Minibinder variants against a Streptococcus integrative and conjugative element protein

The target is an integrative and conjugative element protein from Streptococcus, possibly a single domain of it.

Target sequence: MTQFQVRISGEAAYYLRMLKEKYETSEGINITKATILTRAFQNSKTVTNWTKVVQDNSISLKNIYPVEEKELKLNVALSDEVAEGIKKYKEILPSATNTQSVTLGICVKFLLKAELMTQLNHDISEPEKDFDKKFSILEKQLLEIVAPVNHKLLSDTIWNFKNNFIK

Starting binder sequence: SNISDKEFRRRLKAARPRVAKLYQLYGTFKRRVERLAAGAGARDMKRLKRILGDVKNITNQMPPTVKKRVMQ

Structure prediction before any mutation:
Amino acid sequence: MTQFQVRISGEAAYYLRMLKEKYETSEGINITKATILTRAFQNSKTVTNWTKVVQDNSISLKNIYPVEEKELKLNVALSDEVAEGIKKYKEILPSATNTQSVTLGICVKFLLKAELMTQLNHDISEPEKDFDKKFSILEKQLLEIVAPVNHKLLSDTIWNFKNNFIK
Amino acid sequence: SNISDKEFRRRLKAARPRVAKLYQLYGTFKRRVERLAAGAGARDMKRLKRILGDVKNITNQMPPTVKKRVMQ
Repeated sequence: MTQFQVRISGEAAYYLRMLKEKYETSEGINITKATILTRAFQNSKTVTNWTKVVQDNSISLKNIYPVEEKELKLNVALSDEVAEGIKKYKEILPSATNTQSVTLGICVKFLLKAELMTQLNHDISEPEKDFDKKFSILEKQLLEIVAPVNHKLLSDTIWNFKNNFIK
Repeated sequence: SNISDKEFRRRLKAARPRVAKLYQLYGTFKRRVERLAAGAGARDMKRLKRILGDVKNITNQMPPTVKKRVMQ
């Protein structure tokens, strides 16, 4: 177990509060901040589009209540795997944020945001499903351009490309 | 296991032959689609260029197999 200490933004504290409320309503028991952050990290392994997470505006912040200073200091016991795994996002998230670096607090923020988006049924995981939808849309558009005599060849071409891309 | 910035970049570089192969597949795909759309009018050819650009952008996303190699 590792004592994980980080200063977080009011936005991150808000996501944490929302997740706590949502989990406790669903499960009927008290859910700790350590458990929330652990779940957010474990579920982050399925996230394939961090740019969508960073750029999402669907979670309203208009009515953020005053956040107490103690809520901006996160101090929790995490497993070594979770603590080190969260730190790895300092190497991954800069490309999604179009920055050269991110703080550990920013890593926590986007892990919590991704988890909240998942709990609100946003589609940020399962790249195979996302690619299937995108290729289906693109196939429909190409069928409008390609002469009907070539539609079977077009569909075969798209199928072969998609299958090689997914594997 | 814990990976440093240097190890992360090394793993990304090691995955580049797979990414390069996917780019070659895109090039082959593009040429075949362009042949199948031969004779399309100017407006449809403009649409085709946009659609092929969208396919290229999809291939520029980190595929699941590359992400798994890089993040684990």

Every structure and outcome here comes from a calculation, and none has been measured in an experiment.

What does A40K do to the starting binder, the first parent? Predicted binding is greatly reduced. The binder's A40 sits in a loop and just grazes target I145. A long, charged lysine may be hard to accommodate beside that hydrophobic residue, but the design has no reliable modelled pose in which to check this.

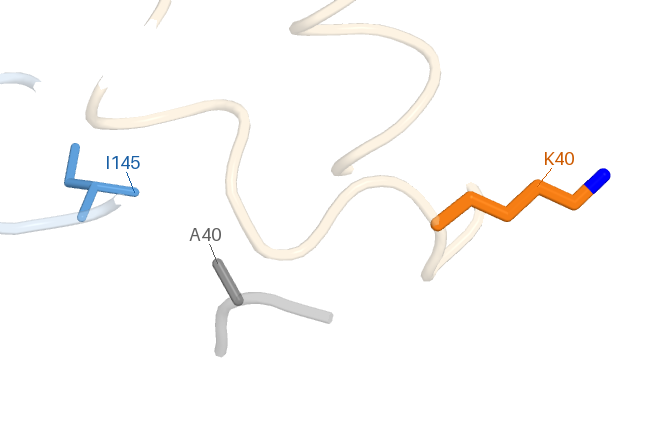
A40K near target I145, laid onto the parent's pose, with the old side chain gray, the new one orange and target residues blue. Here and below, any dashes link polar atoms that lie close in one sampled model; some don't hold up in repeat predictions, and the text doesn't count them.

How does D44N, in the binder's second helix, compare? Predicted binding is essentially unchanged, and the parent stays. The pose shifts, but asparagine rests against target I145 as aspartate does. The two are similar in size, which suggests that this contact does not need the negative charge.

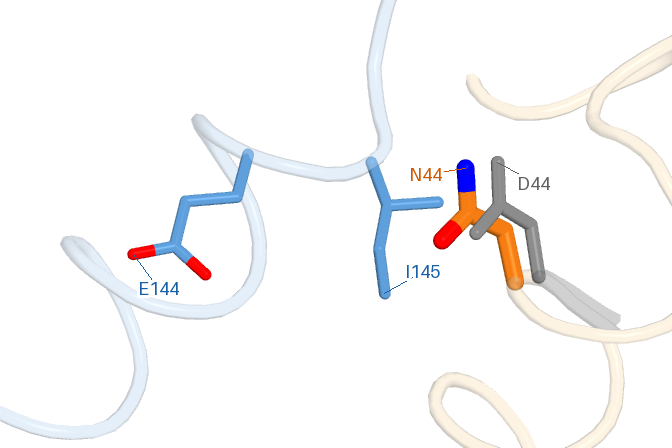
D44N beside target E144 and I145, with the parent laid onto the new pose.

What follows from L25A+I51L+P63L? The modelled interface improves, and this design becomes the parent. In the second helix, L51 keeps isoleucine's contacts with target Q141 and L142 and adds L138, so leucine's shape may suit this largely hydrophobic patch. In the first helix, A25 keeps target F161 but gives up N164, which the binder's L22 picks up as the pose shifts. Position 63 has no steady contact before or after, though replacing proline could stabilize the helix. No single mutation can take the credit.

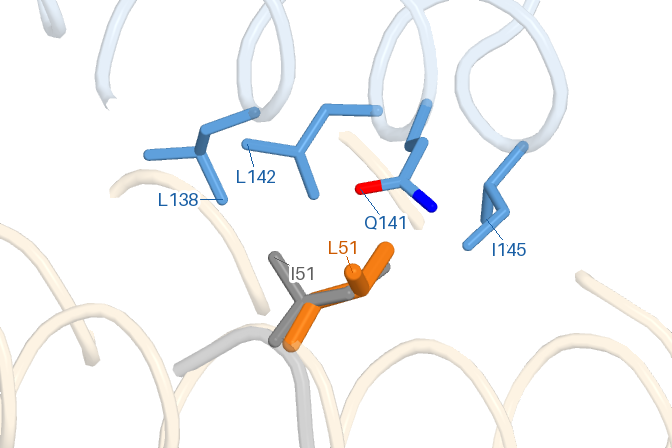
I51L among target L138, Q141, L142 and I145, shown in the new pose.

How does the new parent respond to F29E+R32L+L63N? The calculation strongly disfavors the design and cannot place it with confidence. In the parent's first helix, F29 lies against target T157, I158 and F161, and R32 also meets T157, while the binder's L63 has no steady partner. Putting a carboxylate where an aromatic ring covers hydrophobic surface is the likeliest cause, although the mutations are not separated.

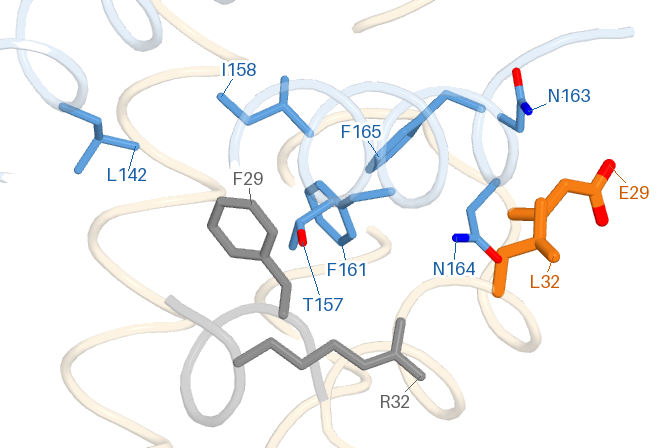
F29E and R32L on the parent's pose, near target residues including T157, I158 and F161.

What is the effect of R47N+I58L in the second helix? Predicted binding stays about level, so neither mutation is kept. The binder's R47 forms a salt bridge with target E144 and leans on I145, whereas asparagine only brushes I145. Leucine at 58 retains target K134 and F135 and reaches L138, but the binder's L51 and V55 lose that same residue in the shifted pose. Gains and losses may simply cancel.

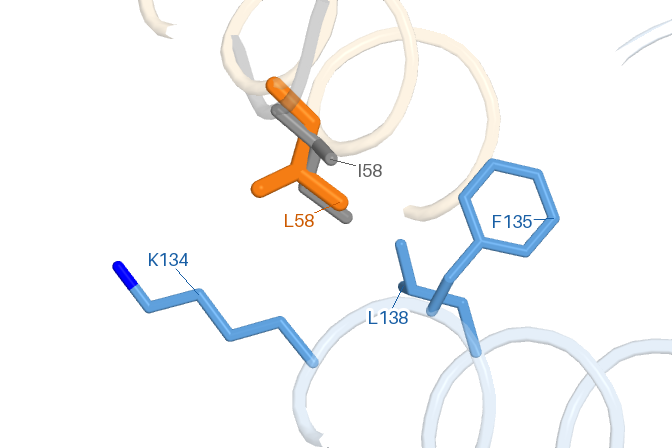
I58L with target K134, F135 and L138, shown in the new pose.

Where does R18P+K68A lead? Predicted binding is improved, and both mutations pass into the parent. Proline at 18, in the first helix, gives up arginine's hydrogen bond to the backbone of target N164. In the second helix, K68 grazes target D123, while A68 lightly touches the hydrophobic target residues V47, W50 and I92. The pose shifts, bringing binder I58 to target F131, binder P64 to target A96, and binder T65 into a hydrogen bond with the backbone of target T48. A small residue at 68 may let this end of the helix settle closer.

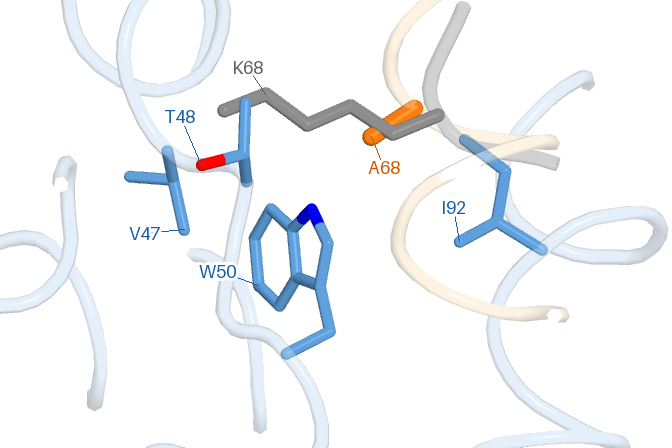
K68A near target V47, T48, W50 and I92, shown in the new pose.

What happens with A25G+F29Y+L36Q, all in the first helix? Predicted binding falls sharply, and no trustworthy pose emerges. The parent's L36 nestles among target V146, N150, L153 and L154, a mostly nonpolar site that probably suits glutamine poorly. Tyrosine adds a hydroxyl to the ring facing target T157, I158 and F161, and glycine removes a methyl group from beside F161 while making the helix more flexible. Any of these could contribute.

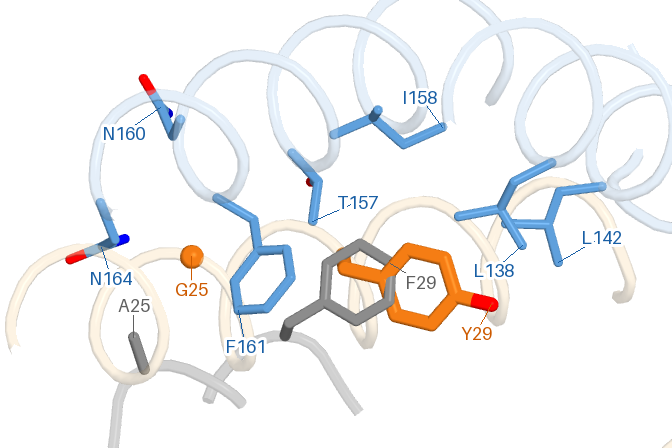
F29Y and A25G on the parent's pose, near target residues including T157, I158, F161 and N164.

How does R10T+A25V+L51K fare? It is disfavored by the calculation. Lysine at 51 hydrogen-bonds to target Q141 and still meets L142, but loses L138, plausibly a poor exchange that brings charge into a hydrophobic patch. Valine at 25 adds target N164 to its F161 contact, while the binder's L22 loses N164. Position 10, in the first helix, makes no lasting contact with either side chain.

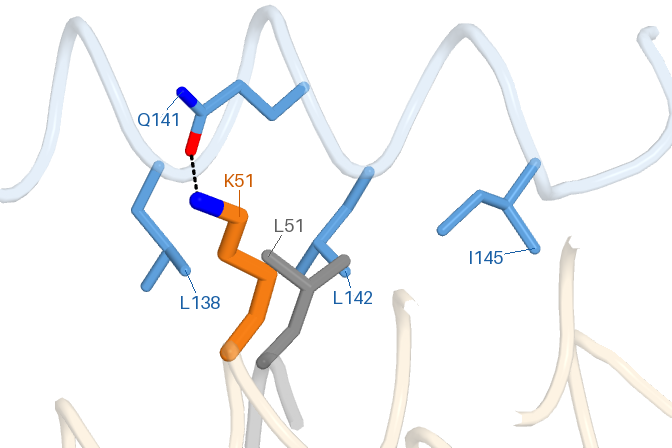
L51K among target L138, Q141, L142 and I145.

What comes of R47A+M62I in the second helix? The modelled interface deteriorates. Alanine at 47 loses the salt bridge to target E144 and most of the contact with I145. Isoleucine at 62 meets target F131 and F165 as methionine does. R47N gives up the same salt bridge without a net cost, so the stiffer, branched isoleucine may share the blame by fitting less well against the two rings.

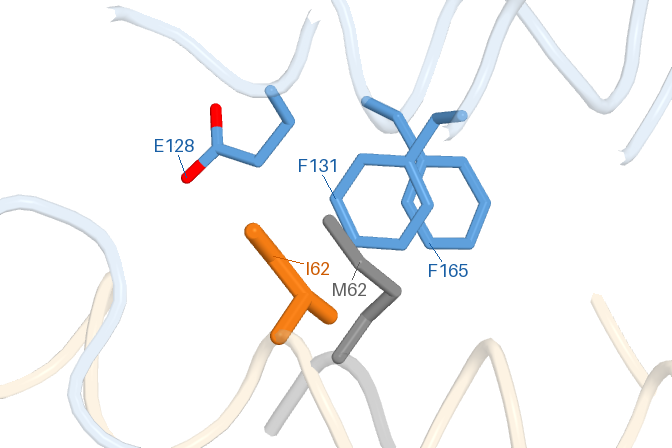
M62I beside target E128, F131 and F165.

What do three aromatic residues, R47Y+P64Y+K67W, do in the second helix? Predicted binding hardly moves, and the parent is retained. Y47 trades the salt bridge with target E144 for contact with Q141, keeping I145. Where the binder's P64 rests on target S95 and A96, tyrosine hydrogen-bonds to both and reaches T48, N49, W50 and I92. Tryptophan at 67 gives up hydrogen bonds to target E91 and S95 and lies across K88, Y89, E91 and I92. The binder's T65, R69 and M71 each lose a contact, which may offset the added packing.

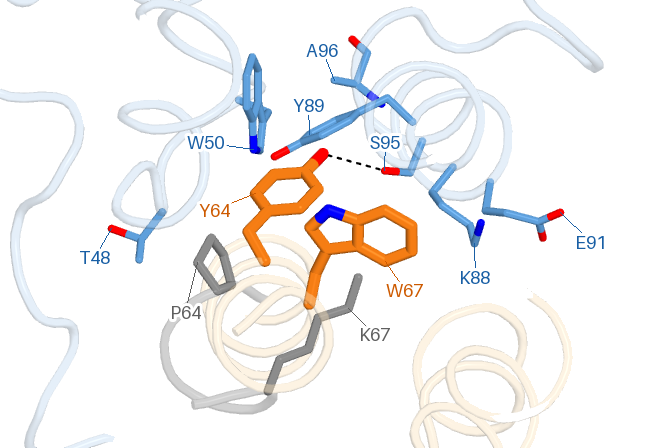
P64Y and K67W in the new pose, with target T48, W50, K88, Y89, E91, S95 and A96.

How is A25G+V33A+L36R received? The calculation heavily disfavors it and yields no dependable pose. In the parent, these three first-helix positions touch target F161, L142 and the patch around L153 and L154, respectively. Two mutations strip away nonpolar surface, and the third brings a charge to that patch. This design and the one with L36Q both carry A25G, so the importance of L36 is likely but unproven.

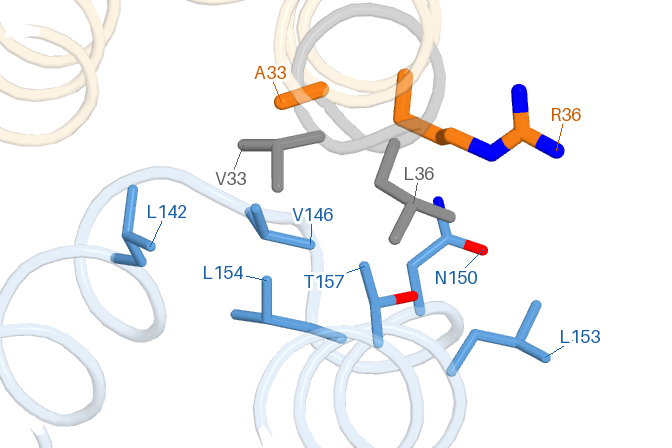
L36R and V33A on the parent's pose, with target L142, V146, N150, L153, L154 and T157.

What results from replacing two arginines, R11S+R69L? Predicted binding is much reduced. The first helix's R11 only skims target N98, and the second helix's R69 hydrogen-bonds to the backbone of target F165. Neither replacement holds a steady contact, and the binder's T59 also leaves F165. The contacts do not fully explain so large a drop, since the aromatic design loses the same hydrogen bond at no net cost.

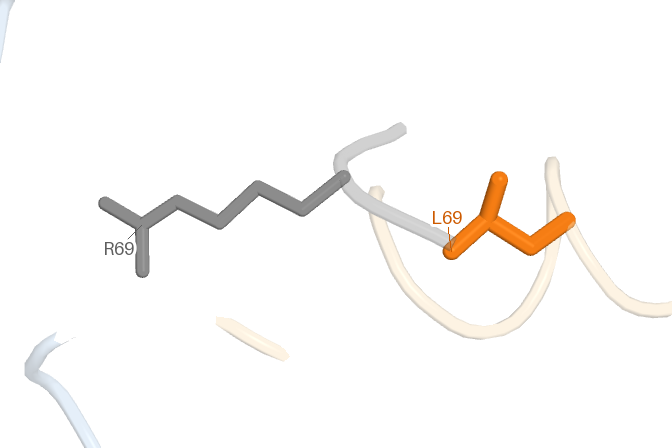
R69L in the new pose, with no target residue close enough to be drawn.

What does P18R+V55A change? The modelled interface improves greatly, making this the new parent. Arginine returns to position 18, where proline has no steady contact, and hydrogen-bonds to the backbones of target N164 and I166. In the second helix, V55 presses on target L138 and F161, which alanine only lightly touches. The smaller residue may let the helices sit closer, as binder A25 gains target N164 and binder I58 gains target F165. Removing a helical proline could also help, and the two effects cannot be separated.

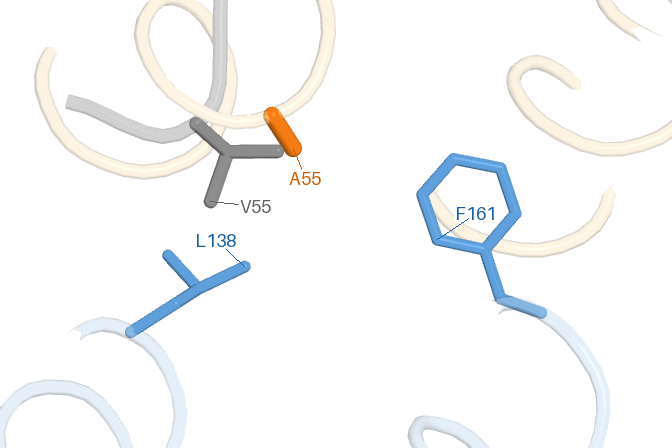
V55A facing target L138 and F161.

How does L63I do on its own? It is favored by the calculation and carried forward. Both isomers lie against target S95, and the only other contact change is that the binder's R69 leaves target T48. The gain belongs to this mutation, but the contacts do not explain it.

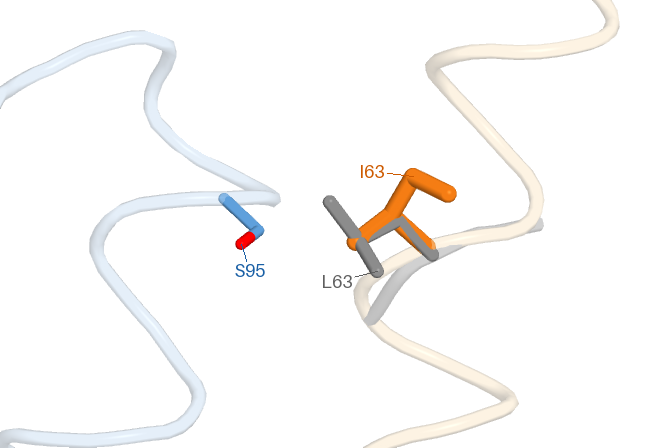
L63I next to target S95.

What about F29V+Q61M? Predicted binding drops steeply. Valine at 29 keeps target F161 but no longer reaches T157 or I158. In the second helix, methionine at 61 preserves the contacts with target T51 and F131, but merely rests against K134, to which glutamine hydrogen-bonds. Both the lost aromatic coverage and the lost polar bond are plausible causes.

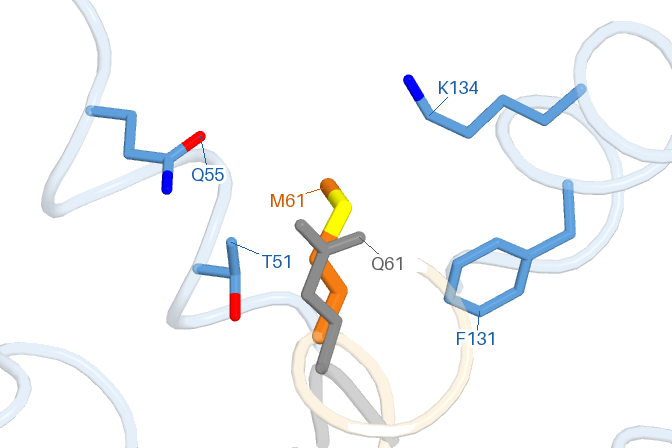
Q61M with target T51, Q55, F131 and K134.

How does S1T+L12R compare with the parent? The modelled interface deteriorates markedly. Serine and threonine at the binder's N-terminus both graze target K45. In the first helix, arginine at 12 lies against target E91 as leucine does, with no salt bridge despite the opposite charges. Elsewhere, binder I58, Q61 and R69 lose target F165, F131 and E126, respectively, while other contacts form. The cost may lie in this rearrangement, since the local contacts reveal little.

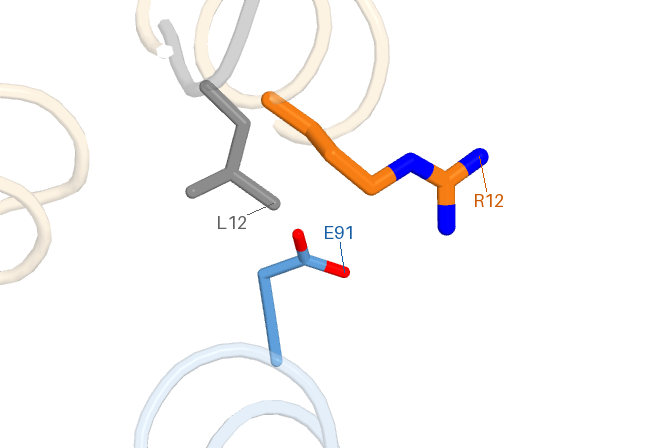
L12R beside target E91.

What is the outcome of N2S+K67I? The design is strongly disfavored. The binder's N2, in the N-terminal loop, touches target E81 and hydrogen-bonds to its backbone, while serine has no steady contact. Nearby, binder I3 and F8 lose target K88 and E91, respectively. Isoleucine at 67 keeps target I92 but loses the hydrogen bond to S95. K67W also loses that bond, in a design with unchanged predicted binding, so the loosened N-terminus may matter more.

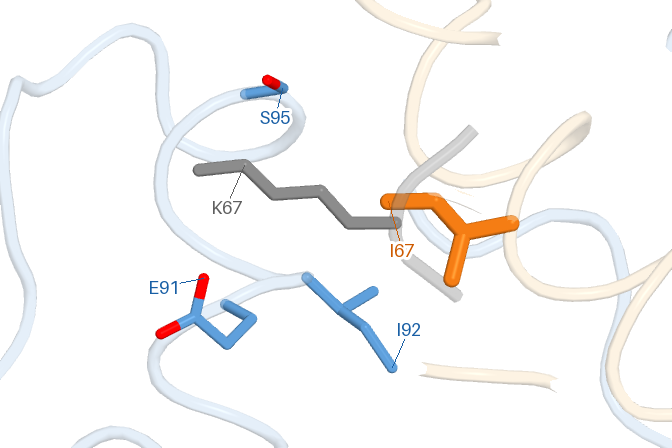
K67I near target E91, I92 and S95.

The best design overall is the starting binder with L25A+I51L+V55A+P63I+K68A. Its predicted binding is greatly improved over the start, and its interface is modelled with confidence.

Final binder sequence: SNISDKEFRRRLKAARPRVAKLYQAYGTFKRRVERLAAGAGARDMKRLKRLLGDAKNITNQMIPTVKARVMQ

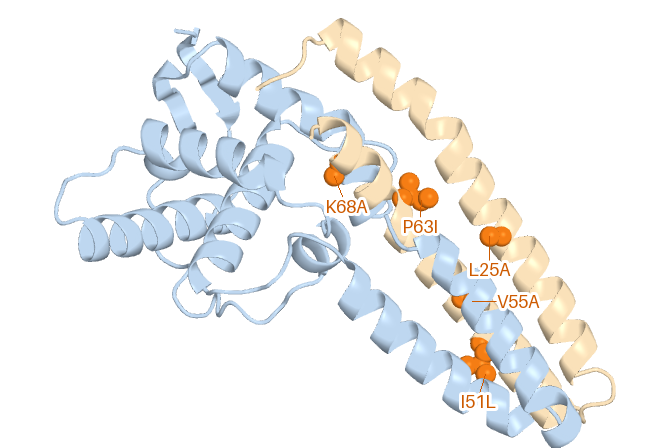
The whole final complex, with the target pale blue, the binder pale orange and the side chains that differ from the start as orange spheres.

The predictions favor a binder that covers the target's hydrophobic helical surface with well-fitted nonpolar side chains. That means phenylalanine at 29 against target T157, I158 and F161, leucine at 36 against target L153 and L154, and leucine at 51 against target L138 and L142. The binder's I58 and M62 cover target F131 and F165. Around these, the preferred design has small alanines at 25, 55 and 68 and isoleucine at 63, the only one of these preferences isolated by a single mutation.

At the edges, the predictions favor polar partners: binder N2 and R18 for the backbones of target E81 and N164, binder Q61 for target K134, and binder K67 and R69 for target S95 and E126. The charges at binder positions 44 and 47 appear more negotiable. The calculations argue against charged or polar replacements at 29, 36 and 51, lysine at 40, glycine at 25, a smaller residue at 29, arginine at 12 and the joint loss of R11 and R69, though most of this evidence comes from combined mutations. Extra aromatic bulk at 47, 64 and 67 together brings no predicted gain.